# TipAS minibinder: residue replacements, one mutant at a time

The target is the TipAS antibiotic-recognition domain-containing protein from Eubacteriales.

Target sequence: MYEKLVEDLSRDCSSKEIQSIVEEIDNEMKRSNDFYKIDNGERYFDYMSELYLQDSNYIKVTDKNYGNGASKFIGEAFKIYFDNNNC

Starting minibinder, 81 residues: SLRRRRVERLRRRLRKAVKELIRDLKKKGDPDHEDLIEVLEQELKEIATSPKRVFQLLGFMRGQAEAIPEVAAFVRQVESQ

Structures and outcomes alike are computed: each ranking is read from the interface of a predicted structure, and nothing here is measured.

1. The first mutant carries G63M and E79L. Binder G63, in helix 3, has no side chain to offer and makes only a backbone H-bond to target Y66. Binder E79, in helix 4, uses its side chain to H-bond and pack against target Y36, while its backbone bonds to target N33. The mutant ranks higher than the starting design, so both replacements are carried forward and it becomes the parent. M63 now packs on target Y2, Y52, T62 and Y66, and L79 keeps its packing on Y36 without the H-bonds. A likely reason is the added nonpolar surface among aromatic residues, though the two replacements are not separated.

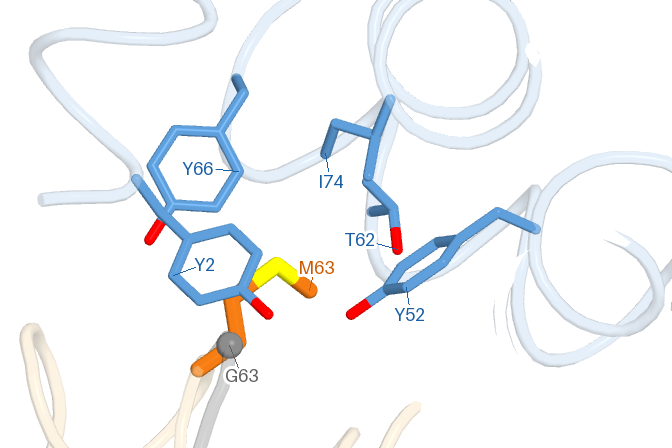
Close-up of G63M, with the old residue in gray, the new one in orange and target residues Y2, Y52, T62, Y66 and I74 in blue. Dashes in these pictures mark polar contacts in a single prediction; the text follows the consensus of the predictions, so the two can differ.

2. The next mutant combines G59S and E66D, both in helix 3. In the parent, binder G59 only grazes target Y2, Y44 and M48, whereas the side chain of binder E66 H-bonds to the backbone of target M1 and Y2 and packs on Y2. Predicted affinity falls, and the parent stays. S59 gains an H-bond to target Y44 and packs on Y44 and M48. D66 bonds to the backbone of Y2 and E3 instead, which leaves its negative charge close to that of E3. This repulsion may contribute, but the whole binder also shifts on the target, so the cause remains open.

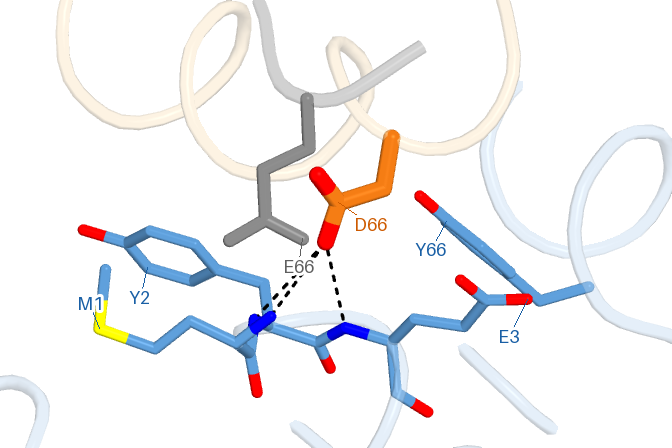
Close-up of E66D beside target residues M1, Y2, E3 and Y66.

3. Here the replacements are R3E in helix 1 and R53L in helix 3. Both arginines sit opposite acidic target residues: binder R3 forms a salt bridge with D39 and H-bonds to its backbone, and binder R53 forms a salt bridge with D55. By the model, this mutant is far less likely to bind, and the parent is kept. Neither E3 nor L53 holds a steady contact with the target. The probable reason is charge: glutamate cannot pair with an aspartate, and leucine has no charge to pair with one. The pair does not show which loss matters more.

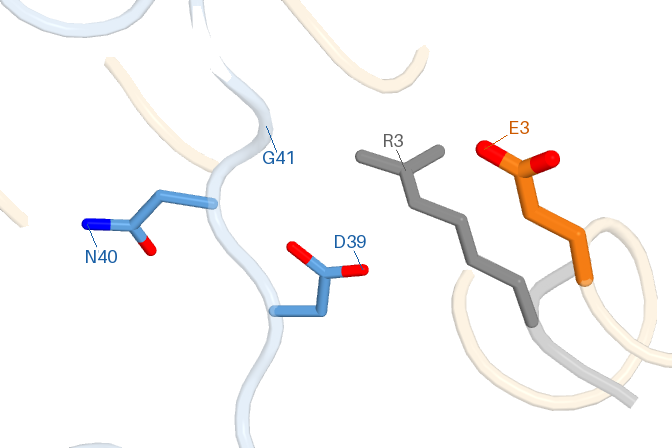
Close-up of R3E near target residues D39, N40 and G41.

4. P51E and Q64L come together in this mutant, both in helix 3. Binder P51 has no steady contact with the target, while binder Q64 H-bonds to target N65. The mutant comes out ahead in the prediction and becomes the new parent, with both replacements retained. E51 still touches nothing steadily. L64 gives up the H-bond and packs on target V61 and N65, and its neighbors A67 and I68 now pack on Y66 and N65. Leucine probably suits this spot because it is nonpolar, like V61, but P51E could also contribute in ways the contacts do not show.

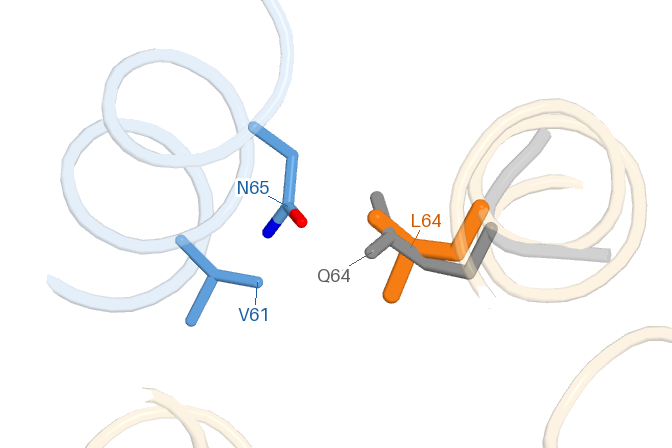
Close-up of Q64L beside target residues V61 and N65.

5. Two polar residues of helix 3 change in K52N and Q56M. Binder K52 packs on target Y47 and forms a salt bridge with E50. One turn along, the side chain of binder Q56 H-bonds to the backbone of Y47 and packs on Y47 and M48. The prediction hardly moves: this mutant ranks level with the parent, which stays. N52 keeps the packing on Y47 but loses the salt bridge, and M56 swaps its H-bond for extra packing on target L51. The nonpolar gain may offset the polar losses.

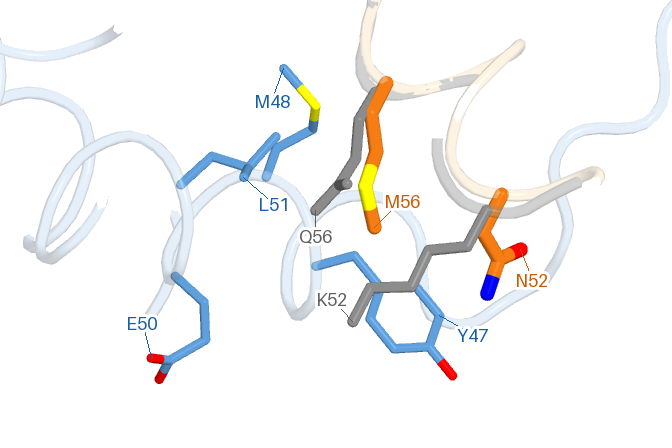
Close-up of Q56M and K52N near target residues Y47, M48, E50 and L51.

6. This mutant has E43F in helix 2 and M63T in helix 3. Binder E43 H-bonds to target Y58 and packs on it; binder M63 packs on target Y2, Y52, T62 and Y66. Predicted affinity falls a long way, so neither replacement is adopted. F43 stays on Y58 and adds L51. T63 gains H-bonds to Y2 and Y52 but no longer packs on T62 or Y66. Threonine is shorter than methionine and probably fills this aromatic site less well, although E43F may share the blame.

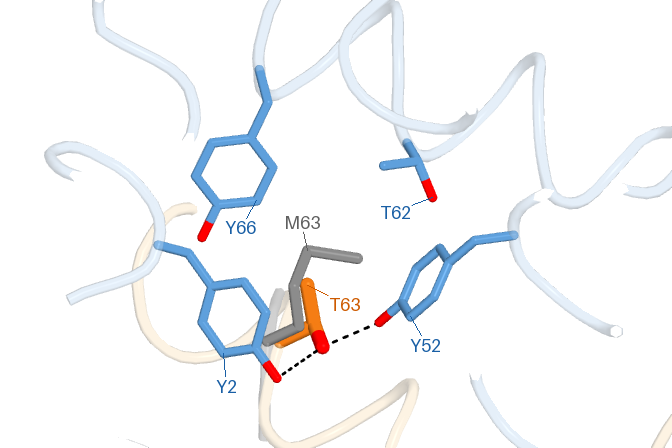
Close-up of M63T among target residues Y2, Y52, T62 and Y66.

7. Phenylalanine replaces two charged residues in D35F and R62F. Binder D35, in helix 2, forms salt bridges with target K60 and K64, and binder R62, in helix 3, H-bonds to target S32 and N33. The mutant ranks far lower, and the parent remains. F35 packs on N57, K60 and V61, while F62 packs on M29 and N33, so contact persists at both positions. What disappears is the charge pairing at 35 and the H-bonding at 62, which is a plausible reason for the drop. The two effects cannot be told apart.

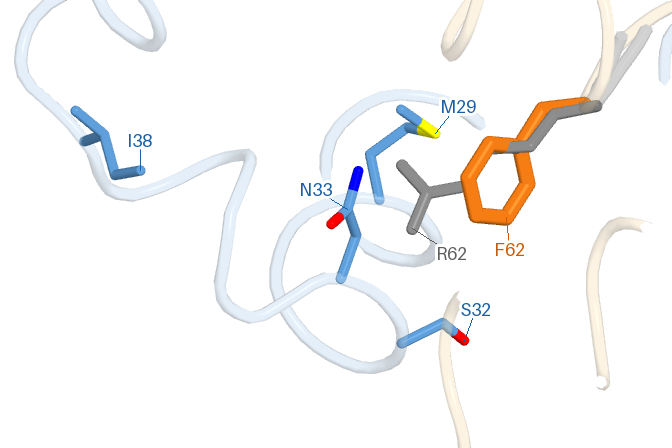
Close-up of R62F near target residues M29, S32, N33 and I38.

8. R6A in helix 1 is paired with M63S in helix 3. Binder R6 packs on target K37, and M63 fills the site between target Y2, Y52, T62 and Y66. By the model, this mutant is less likely to bind than the parent, which is retained. A6 only brushes target I38. S63 H-bonds to Y52 and still packs on Y2, but its packing on Y52, T62 and Y66 is gone. As with threonine, a small polar side chain likely leaves this site underfilled; how much R6A adds is unclear.

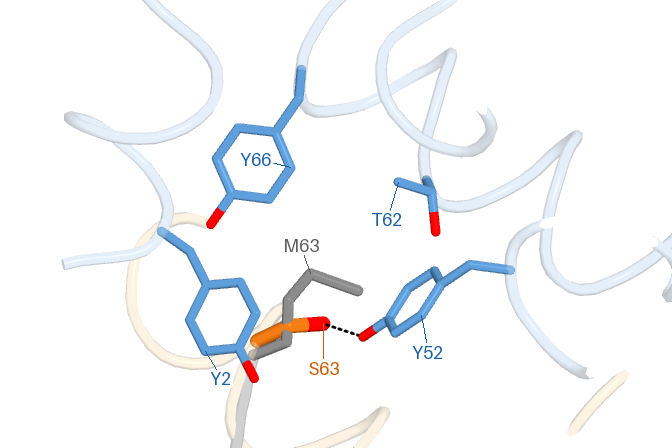
Close-up of M63S among target residues Y2, Y52, T62 and Y66.

9. The replacements are L36I in helix 2 and R53E in helix 3. Binder L36 packs on target V61. Binder R53 lies near target L51, D55 and Y58 without firm contact in this parent. The mutant comes out behind in the prediction and is dropped. I36 makes only marginal contact with V61, and E53 has no steady partner. Isoleucine is as nonpolar as leucine but branches differently, which may explain the weaker packing, while E53 brings a negative charge toward a region containing D55. Either could be responsible.

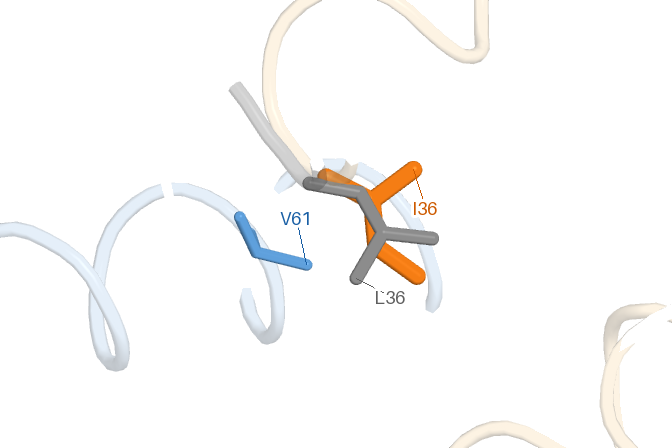
Close-up of L36I beside target residue V61.

10. In helix 3, R53K is combined with E66A. Binder R53 again sits loosely near target L51, D55 and Y58, and the side chain of binder E66 H-bonds to the backbone of target M1 and Y2 and packs on both. This mutant is about as likely to bind as the parent, by the model, and the parent stays. K53 lightly touches L51, and A66 loses the H-bonds, keeping only a slight touch on Y66. The contacts of E66 therefore seem to add little to the prediction.

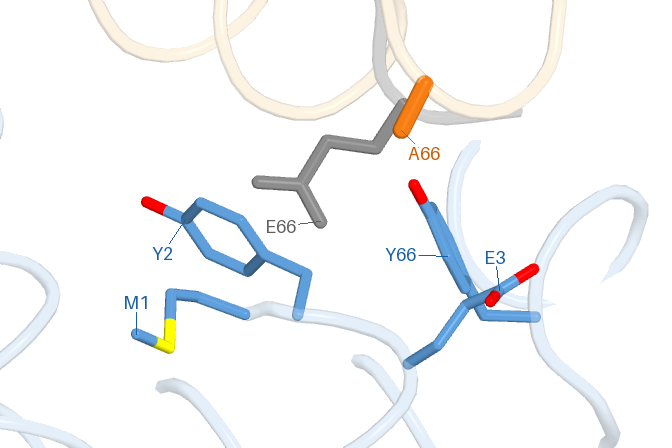
Close-up of E66A near target residues M1, Y2, E3 and Y66.

11. E43G in helix 2 and V54L in helix 3 make up this mutant. Binder E43 H-bonds to and packs on target Y58, whereas V54 has no steady contact with the target. The mutant ranks higher, and with both replacements carried forward it is the new parent. G43 barely reaches Y58, and L54 still makes no steady contact. Elsewhere, binder V39 adds packing on target V61, and the backbone of binder D32 H-bonds to K64. The direct contacts do not explain the gain, nor do they show which replacement brings it.

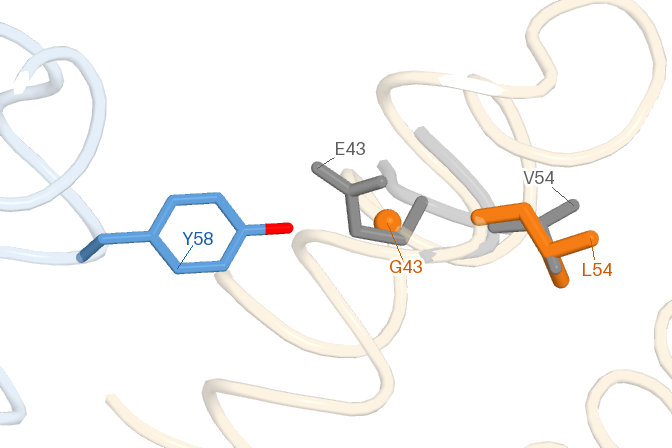
Close-up of E43G and V54L near target residue Y58.

12. Two larger aromatic side chains enter with V39Y in helix 2 and L79W in helix 4. Binder V39 packs on target N57, Y58 and V61, and binder L79 packs on target Y36. The mutant falls far behind the parent and is not kept. Y39 H-bonds to Y58 and packs on it, but loses N57 and V61. W79 holds Y36 and adds contacts to S32. Meanwhile binder R3 loses its salt bridge with D39, and binder Q42 its H-bonds to D55 and N57. The added bulk may disturb this otherwise well-packed interface, with either residue a candidate.

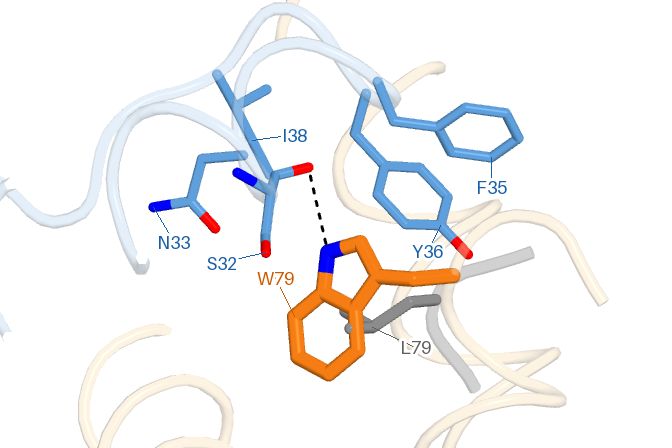
Close-up of L79W near target residues S32, N33, F35, Y36 and I38.

13. Glutamate goes in at two places, R6E in helix 1 and L79E in helix 4. Binder R6 packs on target K37, and L79 on target Y36. Predicted affinity drops, and the parent is unchanged. E6 merely skims I38, making no salt bridge with K37 despite the opposite charges. E79 lies loosely near S32 and D34, its packing on Y36 lost. A negative charge near D34 is a poor substitute for nonpolar contact with an aromatic ring, which probably counts against L79E, but R6E may matter too.

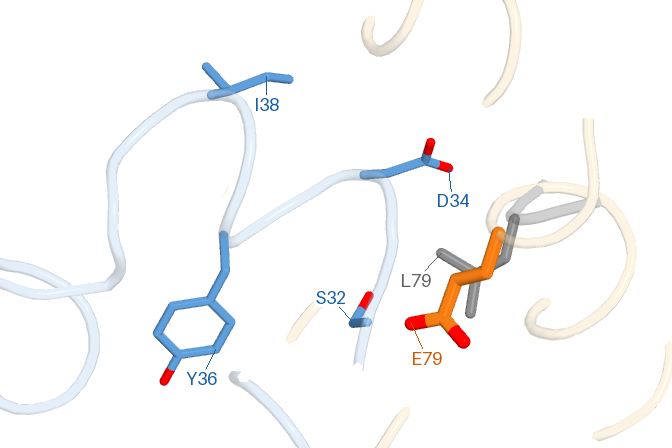
Close-up of L79E near target residues S32, D34, Y36 and I38.

14. This mutant joins R6L in helix 1 to K52N in helix 3. Binder R6 packs on target K37; binder K52 packs on target Y47 and forms a salt bridge with E50. The model places the mutant on a par with the parent, so nothing is carried forward. L6 and N52 keep only faint contact with K37 and Y47, and the salt bridge is gone. Binder F55 gains packing on Y47 and L57 on Y58, which may compensate.

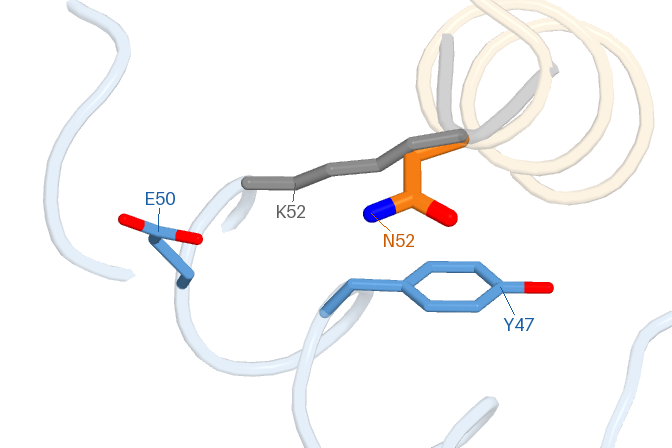
Close-up of K52N beside target residues Y47 and E50.

15. L36D in helix 2 and F60L in helix 3 are tried together. Binder L36 lies lightly against target V61, and binder F60 packs on target Y58 and V61. The mutant is much less likely to bind, by the model, and the parent stays. D36 forms a salt bridge with K64, but the one from neighboring D35 is lost. L60 still packs on Y58 but not on V61. Leucine is smaller than phenylalanine and lacks its ring, a probable handicap here, though L36D is not ruled out.

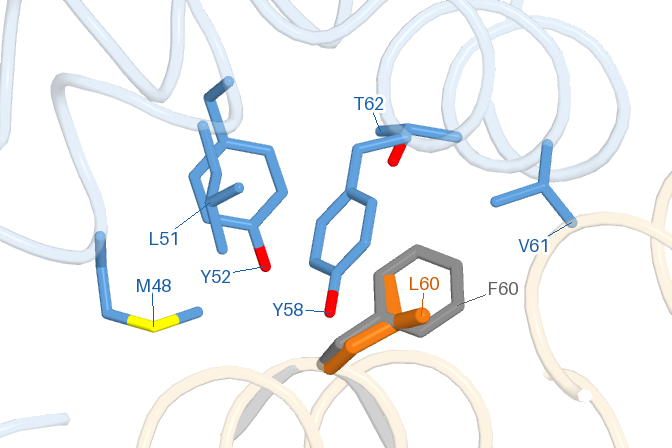
Close-up of F60L near target residues M48, L51, Y52, Y58, V61 and T62.

16. Two modest increases in size, V39I and G43A, fall in helix 2. Binder V39 packs on target N57, Y58 and V61, and G43 just reaches Y58. The outcome is a near tie, and the parent is retained. I39 packs on the same three residues, and A43 touches Y58 as lightly as glycine does. Nearby Q42 loses its H-bonds to D55 and N57, at no visible cost. Isoleucine, close to valine in size and polarity, appears to fit equally well.

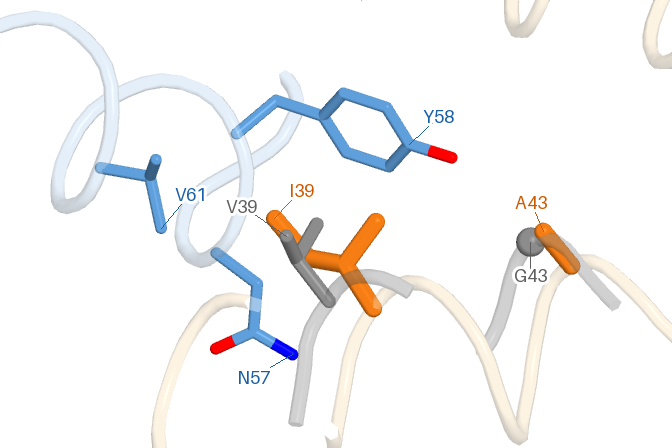
Close-up of V39I and G43A near target residues N57, Y58 and V61.

17. R6E and L10F both lie in helix 1. Binder R6 packs on target K37, and binder L10 packs on target I38. The mutant ranks lower, and the parent is kept. E6 has no steady contact, while F10 still packs on I38. Binder R3 also loses its H-bond to the backbone of D39, and L79 its packing on Y36. These losses accompany the drop, but the contacts do not show which replacement causes it.

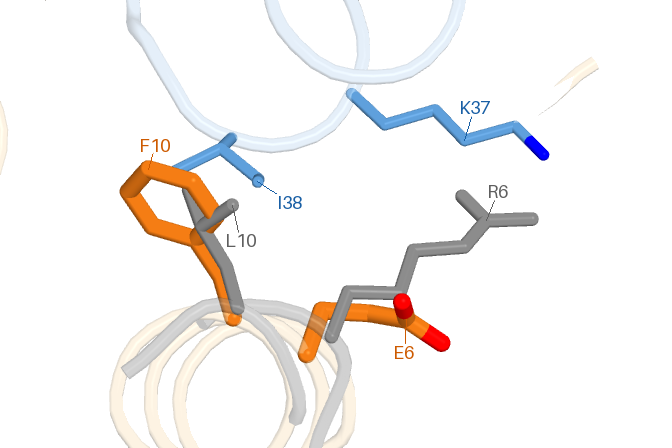
Close-up of L10F and R6E beside target residues K37 and I38.

The best design overall is the parent from mutant 11, which carries G63M, E79L, P51E, Q64L, E43G and V54L. It ranks far higher than the starting design in the prediction; whether it binds is unknown.

Final sequence: SLRRRRVERLRRRLRKAVKELIRDLKKKGDPDHEDLIEVLEQGLKEIATSEKRLFQLLGFMRMLAEAIPEVAAFVRQVLSQ

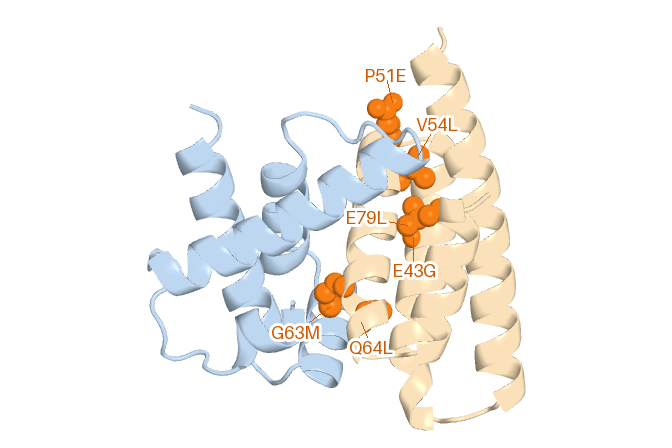
The whole final complex, with the target in pale blue, the binder in pale orange and the side chains that differ from the start as orange spheres.

What this target wants from a binder

The predictions favor a nonpolar core with charged residues placed around it. At binder position 63, among target Y2, Y52, T62 and Y66, a long nonpolar side chain such as methionine is favored; both mutants with small polar residues there rank lower. Phenylalanine at 60, leucine at 64 and valine or isoleucine at 39 suit the surface around Y58 and V61. Leucine at 36 is also the safer choice, since both mutants that change it fall behind. At 79, leucine against Y36 is favored over glutamate or tryptophan.

Around this core, charge should complement the target: arginine at 3 faces D39, and aspartate at 35 faces K60 and K64. Arginine at 62 supplies H-bonds to S32 and N33. Position 43 accepts glycine or alanine, while the mutant with phenylalanine there does poorly.

Other positions look more forgiving. Asparagine at 52, methionine at 56 and alanine at 66 each appear in mutants that match their parent, so the polar contacts they replace seem dispensable. Position 6 tolerates leucine, but both mutants with glutamate there rank lower.

Things to avoid are acidic residues facing D39, small polar residues at 63, and extra aromatic bulk where the fit is already close. Because nearly every replacement is tested alongside another, these are leanings of the model, best checked one residue at a time.